Engineer: Here are the two chains, starting with the target, a DUF1488 family protein from Curvibacter, possibly only one domain of it.
Target sequence: MSALTRPPAGGPSSPVPPTAAPAPAAAPPTEEAYLHEGSETVRFVLHLPEGLVDASISRQALRHRFGAGEHPTDLVPTYHAHQAVIQAAVVHRLRQGAHAPVMLREADFPVPARGR
The binder is an 81-residue minibinder.
Starting design: QFLFDVRKFKDEAEFDRFVRAFYKALRALRKYAKSAGADKEAQQAFEDLIDIYFEQIFRIEEQFRALLRERRRRRRRRRRR

Co-folded model of the target and the binder:
Amino acid sequence: MSALTRPPAGGPSSPVPPTAAPAPAAAPPTEEAYLHEGSETVRFVLHLPEGLVDASISRQALRHRFGAGEHPTDLVPTYHAHQAVIQAAVVHRLRQGAHAPVMLREADFPVPARGR
Amino acid sequence: QFLFDVRKFKDEAEFDRFVRAFYKALRALRKYAKSAGADKEAQQAFEDLIDIYFEQIFRIEEQFRALLRERRRRRRRRRRR
């Protein structure tokens, strides 16, 4: 009679990792994103574990893919409203071999195949 | 790649004047291409070319900013006035 050989439990507590990326409450979006009138882009800095990446997104991309209005003051708020998608596009370009600074254009955000 | 030596600029003001003039020229070219009534494929090719120059200027700005940080760091380390 073997009374103590196999503890049947071995499973650790099952922590469900938060799937949503932790949004740092201390993001300073206004100081790190600004309208650069010379190139008609919003410039920003992406903070990656590898370091800082200078990047930008064109006015046309913000207007035609993210719904920014015609007034230039609309551009930086539109960037902030879609910051996660825009920054993911920078990461995608880096994985494809791009080097900083990464300039995003309208073509970097393909339209859905529907919607004529 | 656009090859340019940012060390040729004496200070930030001289660099800023160069860059502003270059951006102004590129915006004028973009406006000209839009007003010239070229077909969409030709206009897209011209826009792509202008974007290459915008990218090169942005890269030069990054290089100059890094150069300025390096120069300020070296001056602080010399401990002299």
How does it sit?

Analyst: Two binder helices lie against the target. From helix 1, Tyr23 rests on the target's His36, Gly38 and Ser39 and hydrogen-bonds to Arg43, Arg27 hydrogen-bonds to the backbone of Gly38, and Arg30 pairs with Glu40. On helix 2, Phe54 covers Ser39 and Met103, while Phe58 reaches Arg43, Ala55, Pro101 and Met103. Around them, binder acids Asp48 and Asp51 pair with Arg105, and Glu61 with Arg43. These structures are computed, and so is every verdict on binding: both rest on predicted interface quality, with no experiment behind them.

Engineer: The first candidate carries two mutations on helix 2, Phe54 to His and Phe58 to His. Those are the two rings you just described. What happens to binding of the target?

Analyst: Binding probably deteriorates. The model gives no reliable placement for either histidine, so there are no new contacts to read. A likely reason is that histidine is more polar than phenylalanine and suits Met103 and Ala55 less well. The pair can't be split, and the starting design remains the working design.

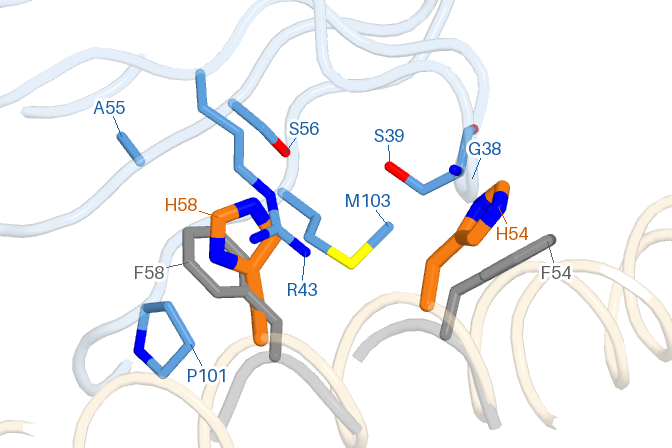
Phe54 to His and Phe58 to His, old side chains gray, new ones orange and target residues blue, including Ser39, Arg43, Pro101 and Met103, with the variant laid onto the earlier pose. Only one of the repeated predictions is pictured each time, with dashes for its possible hydrogen bonds; some don't hold up in repeat predictions, and the text doesn't count them.

Engineer: Next, Phe54 to Ile alone, at the position facing the target's Ser39 and Met103. Give me a call: keep, cut, or indifferent?

Analyst: Keep; predicted binding improves by a large margin. Ile54 still covers Ser39 and Met103. Elsewhere, Glu47 now touches the target's Gln60 and Asp51 touches Met103, though Arg30 comes near the target's Arg59, a like charge. Perhaps a smaller greasy side chain lets the helix settle closer here. Ile54 joins the working design.

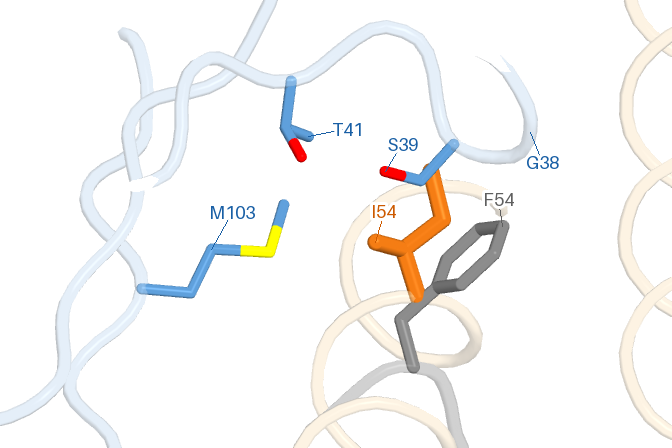
Phe54 to Ile, with the target's Gly38, Ser39, Thr41 and Met103.

Engineer: Now Phe58 to Ser with Glu61 to Tyr. In the working design, Phe58 lies on Arg43, Ala55, Ser56 and Pro101, and Glu61 pairs with Arg43. Does this candidate gain or lose affinity?

Analyst: It loses affinity, and heavily, by prediction. Neither new side chain has a trustworthy position. Serine is too small to replace the ring's contact area, and tyrosine has no negative charge to offer Arg43. Either change could be responsible, so the working design stands.

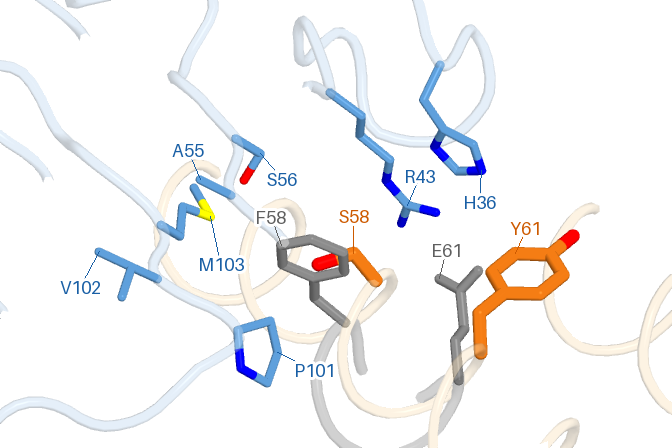
Phe58 to Ser and Glu61 to Tyr, laid onto the earlier pose, with target residues including His36, Arg43, Ala55 and Pro101.

Engineer: Lys31 to Asp and Arg59 to His come together next. Lys31, on helix 1, has no steady target contact. Arg59, on helix 2, hydrogen-bonds to the backbone of the target's His99 and lies on Pro101. What happens to binding?

Analyst: Binding probably improves, by a clear step. His59 stays on Pro101 and now hydrogen-bonds to that residue's backbone, while Asp31 still touches nothing steadily. The shorter, ring-shaped histidine may simply suit this loop, but the gain can't be assigned to one mutation. Both enter the working design.

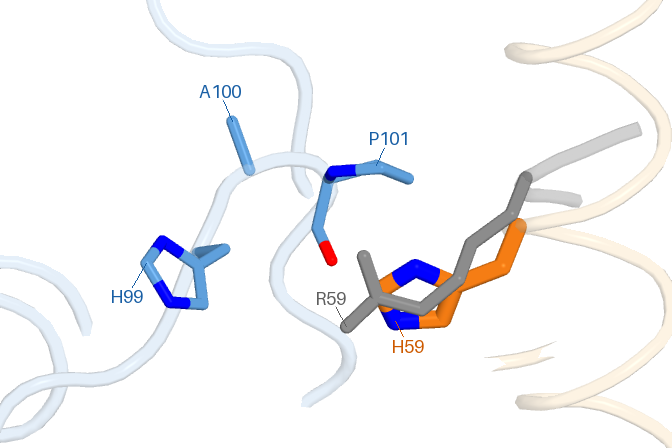
Arg59 to His, with the target's His99, Ala100 and Pro101.

Engineer: Then Glu55 to Gln plus Phe58 to Ser. Glu55 pairs with the target's Arg93 and Arg105 and touches Met103; Phe58 sits as before. Keep, cut, or indifferent?

Analyst: Cut; predicted binding worsens greatly. Neither replacement is placed with confidence. Glutamine is close to glutamate in size but lacks the charge that answers two arginines, and serine again gives up the ring. Their shares can't be separated, and neither is carried forward.

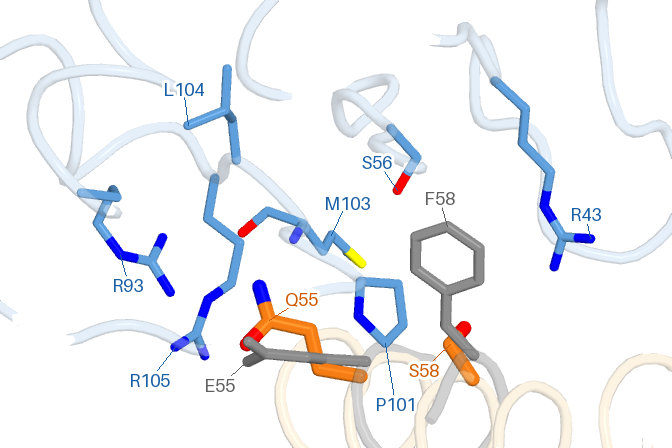
Glu55 to Gln and Phe58 to Ser, laid onto the earlier pose, with target residues including Arg43, Arg93, Pro101 and Arg105.

Engineer: What about Asp48 to Ile with Arg65 to Ala? Asp48 no longer has a steady target contact, and Arg65 lies near the target's Arg43, like charge beside like. Does affinity rise or fall?

Analyst: It falls a long way, as modelled. The new residues have no dependable pose, and the old contacts don't explain so large a loss: neither residue was making an evident favorable contact. The working design is unchanged.

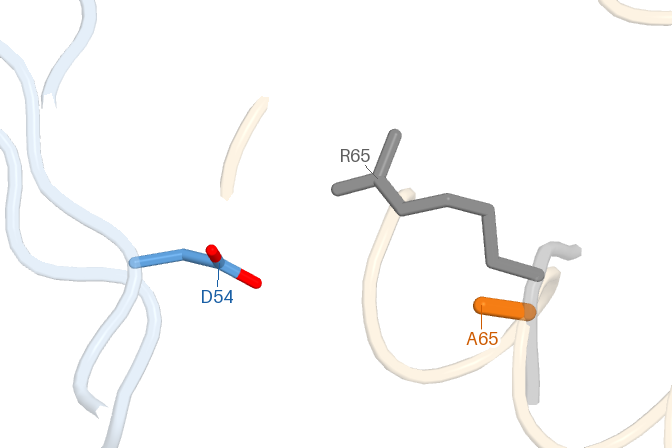
Arg65 to Ala, laid onto the earlier pose, with the target's Asp54.

Engineer: Glu61 to Gln and Glu62 to Gln, then. Glu61 pairs with Arg43; Glu62 lies on Pro101 but close to Asp54, another acid. What happens to binding?

Analyst: Binding probably deteriorates sharply. Neither glutamine is positioned reliably. Losing the charge that faces Arg43 is a plausible cause, since neutral glutamine can't form that salt bridge, but this pair doesn't show how much residue 62 matters. Both glutamates stay.

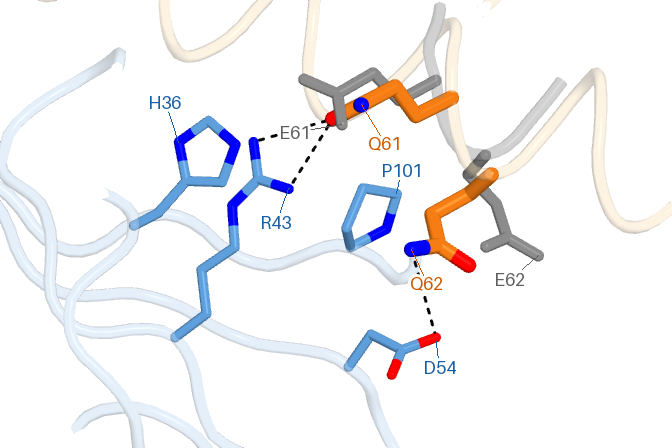
Glu61 to Gln and Glu62 to Gln, with the target's His36, Arg43, Asp54 and Pro101.

Engineer: Glu62 to Arg on its own puts a positive charge where that acid sits near the target's Asp54. Keep, cut, or indifferent?

Analyst: Cut; binding is predicted to be far worse. Arg62 does form a salt bridge with Asp54, as charge alone would suggest, though the contact with Pro101 is no longer seen. The contacts don't account for the size of the drop. One attractive pairing is no guarantee of a better interface, and Glu62 remains.

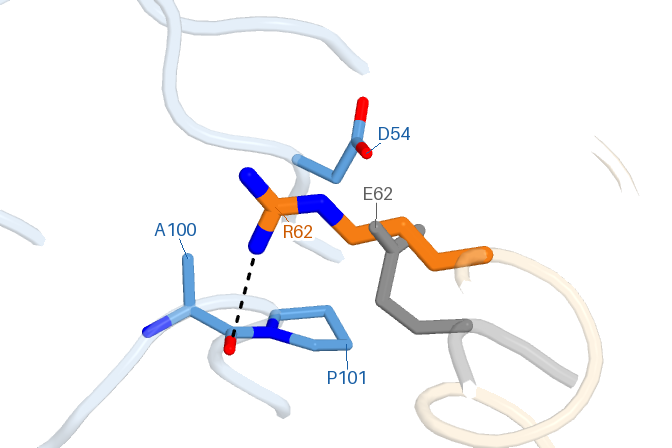
Glu62 to Arg, with the target's Asp54, Ala100 and Pro101.

Engineer: Asp51 to Gly is paired with Glu55 to Gln. Asp51 touches Met103 and Arg105, and Glu55 pairs with Arg93 and Arg105. Gain or loss?

Analyst: A large loss of affinity, on the predictions. Neither new residue has a firm placement. Together the mutations remove two negative charges next to Arg105, and glycine, which has no side chain, also tends to loosen a helix. Which matters more is open. The working design holds.

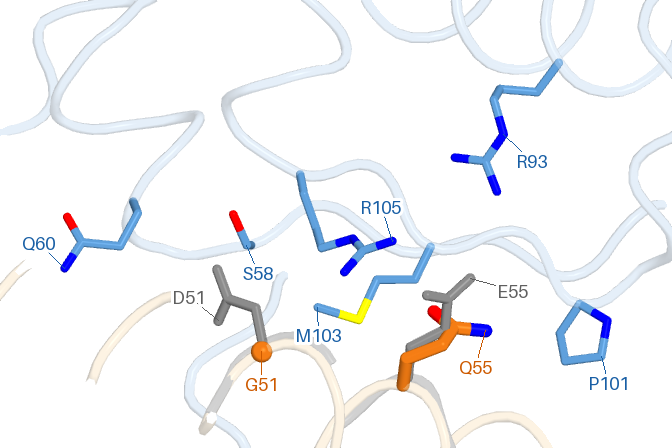
Asp51 to Gly and Glu55 to Gln, laid onto the earlier pose, with target residues including Gln60, Arg93, Met103 and Arg105.

Engineer: Glu55 to His is a single mutation at that same acid. What happens to binding?

Analyst: Binding probably deteriorates badly, and here residue 55 alone is changed. The whole pose shifts. His55 rests on Pro101 and Met103 and hydrogen-bonds to the backbone of Pro101, and Asp51 picks up a salt bridge with Arg105. But Glu55's pairings with Arg93 and Arg105 are gone, as is Arg30's with Glu40. Histidine can't supply the negative charge, which probably matters most. Glu55 stays.

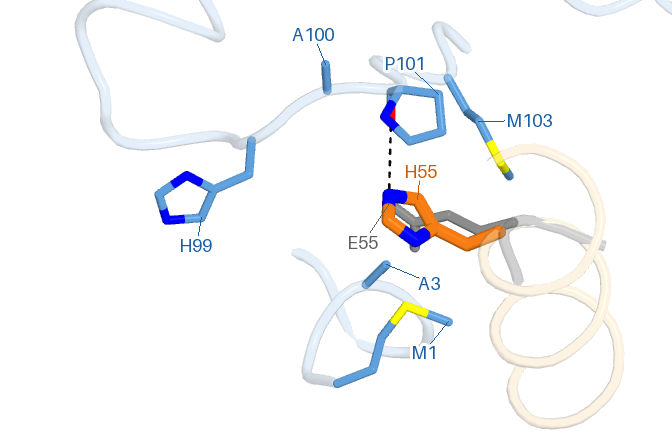
Glu55 to His, with the old binder laid onto the new pose and target residues including His99, Pro101 and Met103.

Engineer: Glu47 to Asn with Glu55 to Trp. Glu47 hydrogen-bonds to the target's Gln60; Glu55 holds its two arginines. Keep, cut, or indifferent?

Analyst: Cut; predicted binding is much worse. Neither side chain settles into a believable pose. Tryptophan is bulky and uncharged, a poor stand-in for an acid between arginines, though the asparagine may contribute too. Neither is adopted.

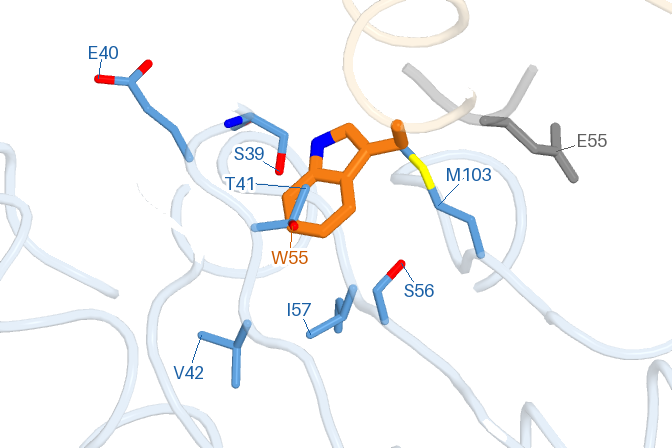
Glu55 to Trp, laid onto the earlier pose, with target residues including Ser39, Val42, Ser56 and Met103.

Engineer: On helix 1, Tyr23 to Phe, together with Gln1 to Glu in the leading loop. Gln1 has no steady contact. Tyr23 lies on His36, Gly38 and Ser39 and hydrogen-bonds to Arg43. Does affinity hold?

Analyst: No, the model has it dropping severely. Phe23 keeps Gly38 and Ser39 but loses His36 and the hydrogen bond to Arg43, as expected without the hydroxyl. Arg20 gains a salt bridge with the target's Glu37, while Arg30 loses Glu40. Glu1 still touches nothing steadily, though its part isn't tested separately. Tyr23 stays.

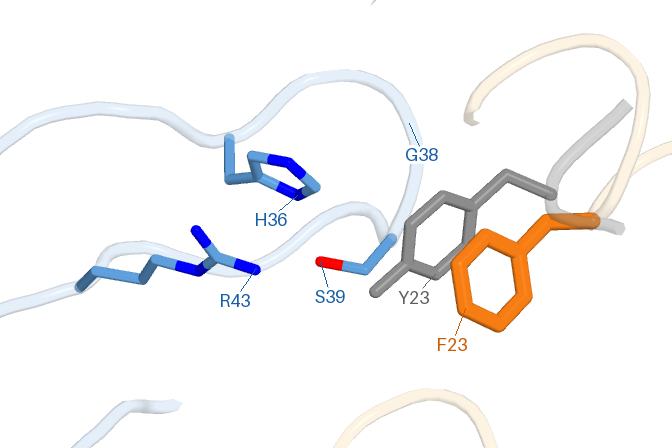
Tyr23 to Phe, with the target's His36, Gly38, Ser39 and Arg43.

Engineer: Glu47 to Tyr and Phe58 to Tyr. Again, Glu47 bonds to Gln60, and Phe58 covers Arg43, Ala55, Ser56 and Pro101. What happens to binding?

Analyst: Binding probably deteriorates, again by a lot. Tyr47 still touches Gln60 but without the hydrogen bond. Tyr58 keeps Arg43, Ser56 and Pro101 but loses Ala55. The added hydroxyl may be unwelcome in a spot that suits a plain ring, though the two mutations can't be told apart. The working design is kept.

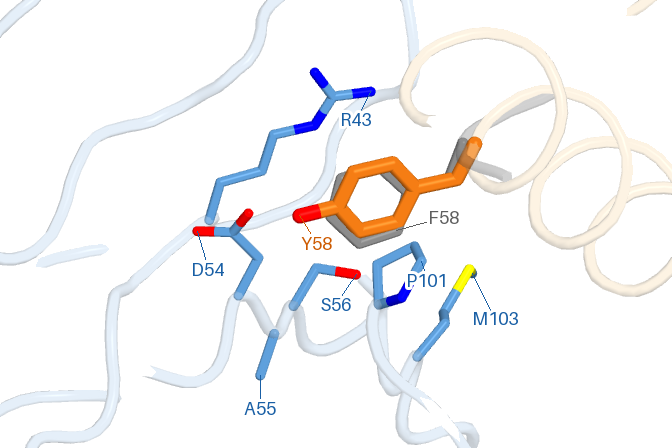
Phe58 to Tyr, with the old binder laid onto the new pose and target residues including Arg43, Ala55, Ser56 and Pro101.

Engineer: Glu55 to Leu, alone, swaps the acid facing Arg93 and Arg105 for a greasy side chain. Keep, cut, or indifferent?

Analyst: Cut; binding is predicted to worsen greatly. Leu55 has no confident placement. Leucine might suit Met103, but it can't pair with either arginine, which fits the result for histidine. Glu55 remains.

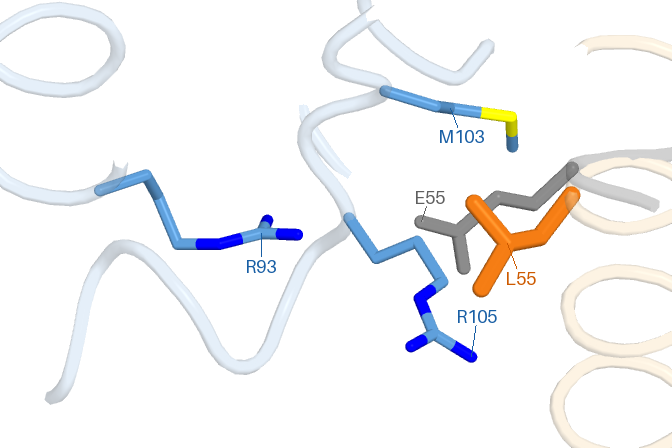
Glu55 to Leu, laid onto the earlier pose, with the target's Arg93, Met103 and Arg105.

Engineer: Glu47 to Gln with Ile52 to Asp. Glu47 hydrogen-bonds to Gln60, and Ile52 only grazes Arg105. Gain or loss?

Analyst: A clear gain in predicted affinity. Asp52 forms a salt bridge with Arg105, a natural match of charges, while Gln47 is left with only a slight contact to Gln60. Arg30 also no longer crowds the target's Arg59. The new salt bridge is the likelier source, but the pair isn't separated. Both join the working design.

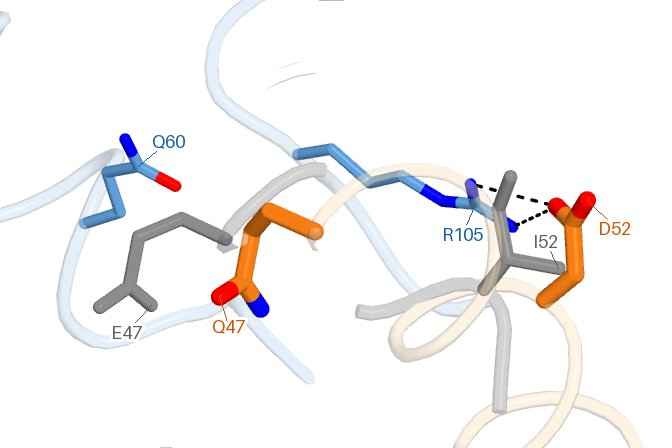
Glu47 to Gln and Ile52 to Asp, with the target's Gln60 and Arg105.

Engineer: Arg74 to Ala, out in the arginine-rich tail of helix 2, where Arg74 has no steady target contact. What happens to binding?

Analyst: Binding probably stays level. Ala74 has no steady contact either, so there is little at the interface to change. The mutation isn't carried forward.

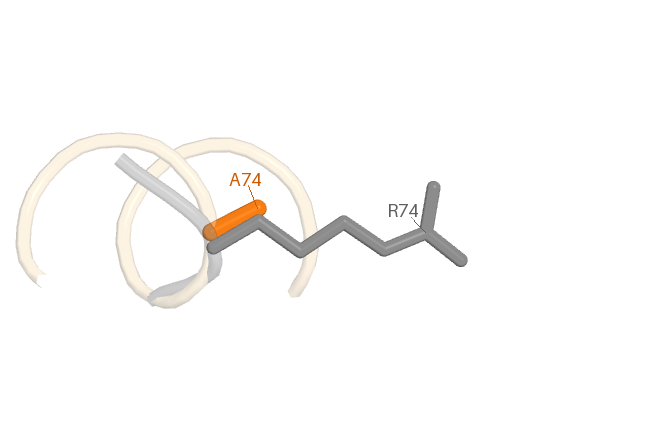
Arg74 to Ala, with the old binder laid onto the new pose and no target residue close enough to be drawn.

Engineer: Arg69 to Glu and Arg77 to Gly, in the same tail, both without steady target contacts. Keep, cut, or indifferent?

Analyst: Indifferent; predicted binding is flat. Glu69 and Gly77 remain clear of the target, so even a reversed charge has nothing nearby to act on. The working design keeps both arginines.

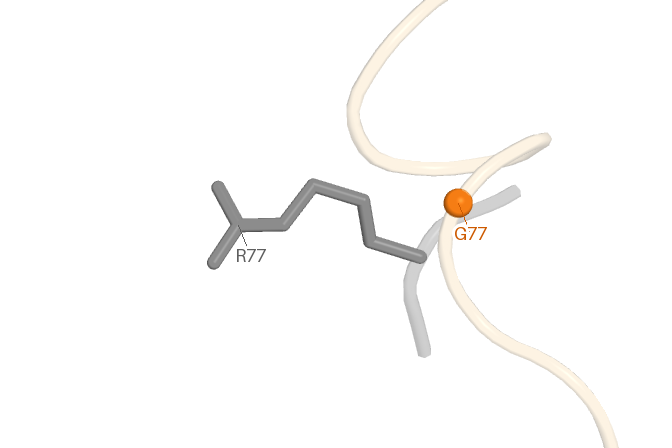
Arg77 to Gly, with no target residue close enough to be drawn.

Engineer: So which design is best overall?

Analyst: The one with Ile54, Asp31, His59, Gln47 and Asp52, predicted to bind far better than the start.
Final design: QFLFDVRKFKDEAEFDRFVRAFYKALRALRDYAKSAGADKEAQQAFQDLIDDYIEQIFHIEEQFRALLRERRRRRRRRRRR

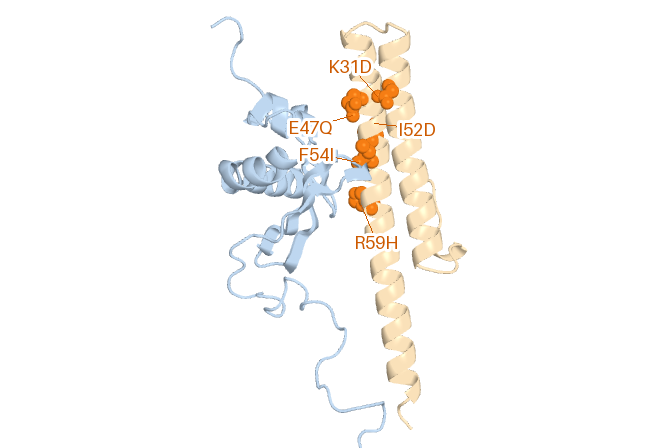
The whole final complex, target pale blue and binder pale orange, with the side chains that differ from the start as orange spheres.

Engineer: What does this target want from a binder?

Analyst: Above all, the predictions favor negative charge facing its arginines. Glu55, between Arg93 and Arg105, is the clearest case: histidine and leucine each fail there alone, and glutamine and tryptophan fail in company. Asp52 probably helps at Arg105, and Glu61 at Arg43, though both were only tested in pairs. Keep Glu62 as well, even beside Asp54; arginine there is predicted to be much worse, for reasons the contacts don't show.

Next comes a snug nonpolar patch. Isoleucine is favored at 54, over Ser39 and Met103. At 58, phenylalanine looks best, since serine, histidine and tyrosine all appear in losing pairs. On helix 1, Tyr23 seems to need both its ring and its hydroxyl, and at 59 histidine suits the Pro101 loop, each with the caveat of a partner mutation.

Avoid trading those acids for neutral or greasy side chains, or the ring at 58 for something small or polar. Leave Asp48 and Arg65 alone unless they are tested singly. The tail at 69, 74 and 77 has little predicted effect on binding, so it is the freer place to make changes.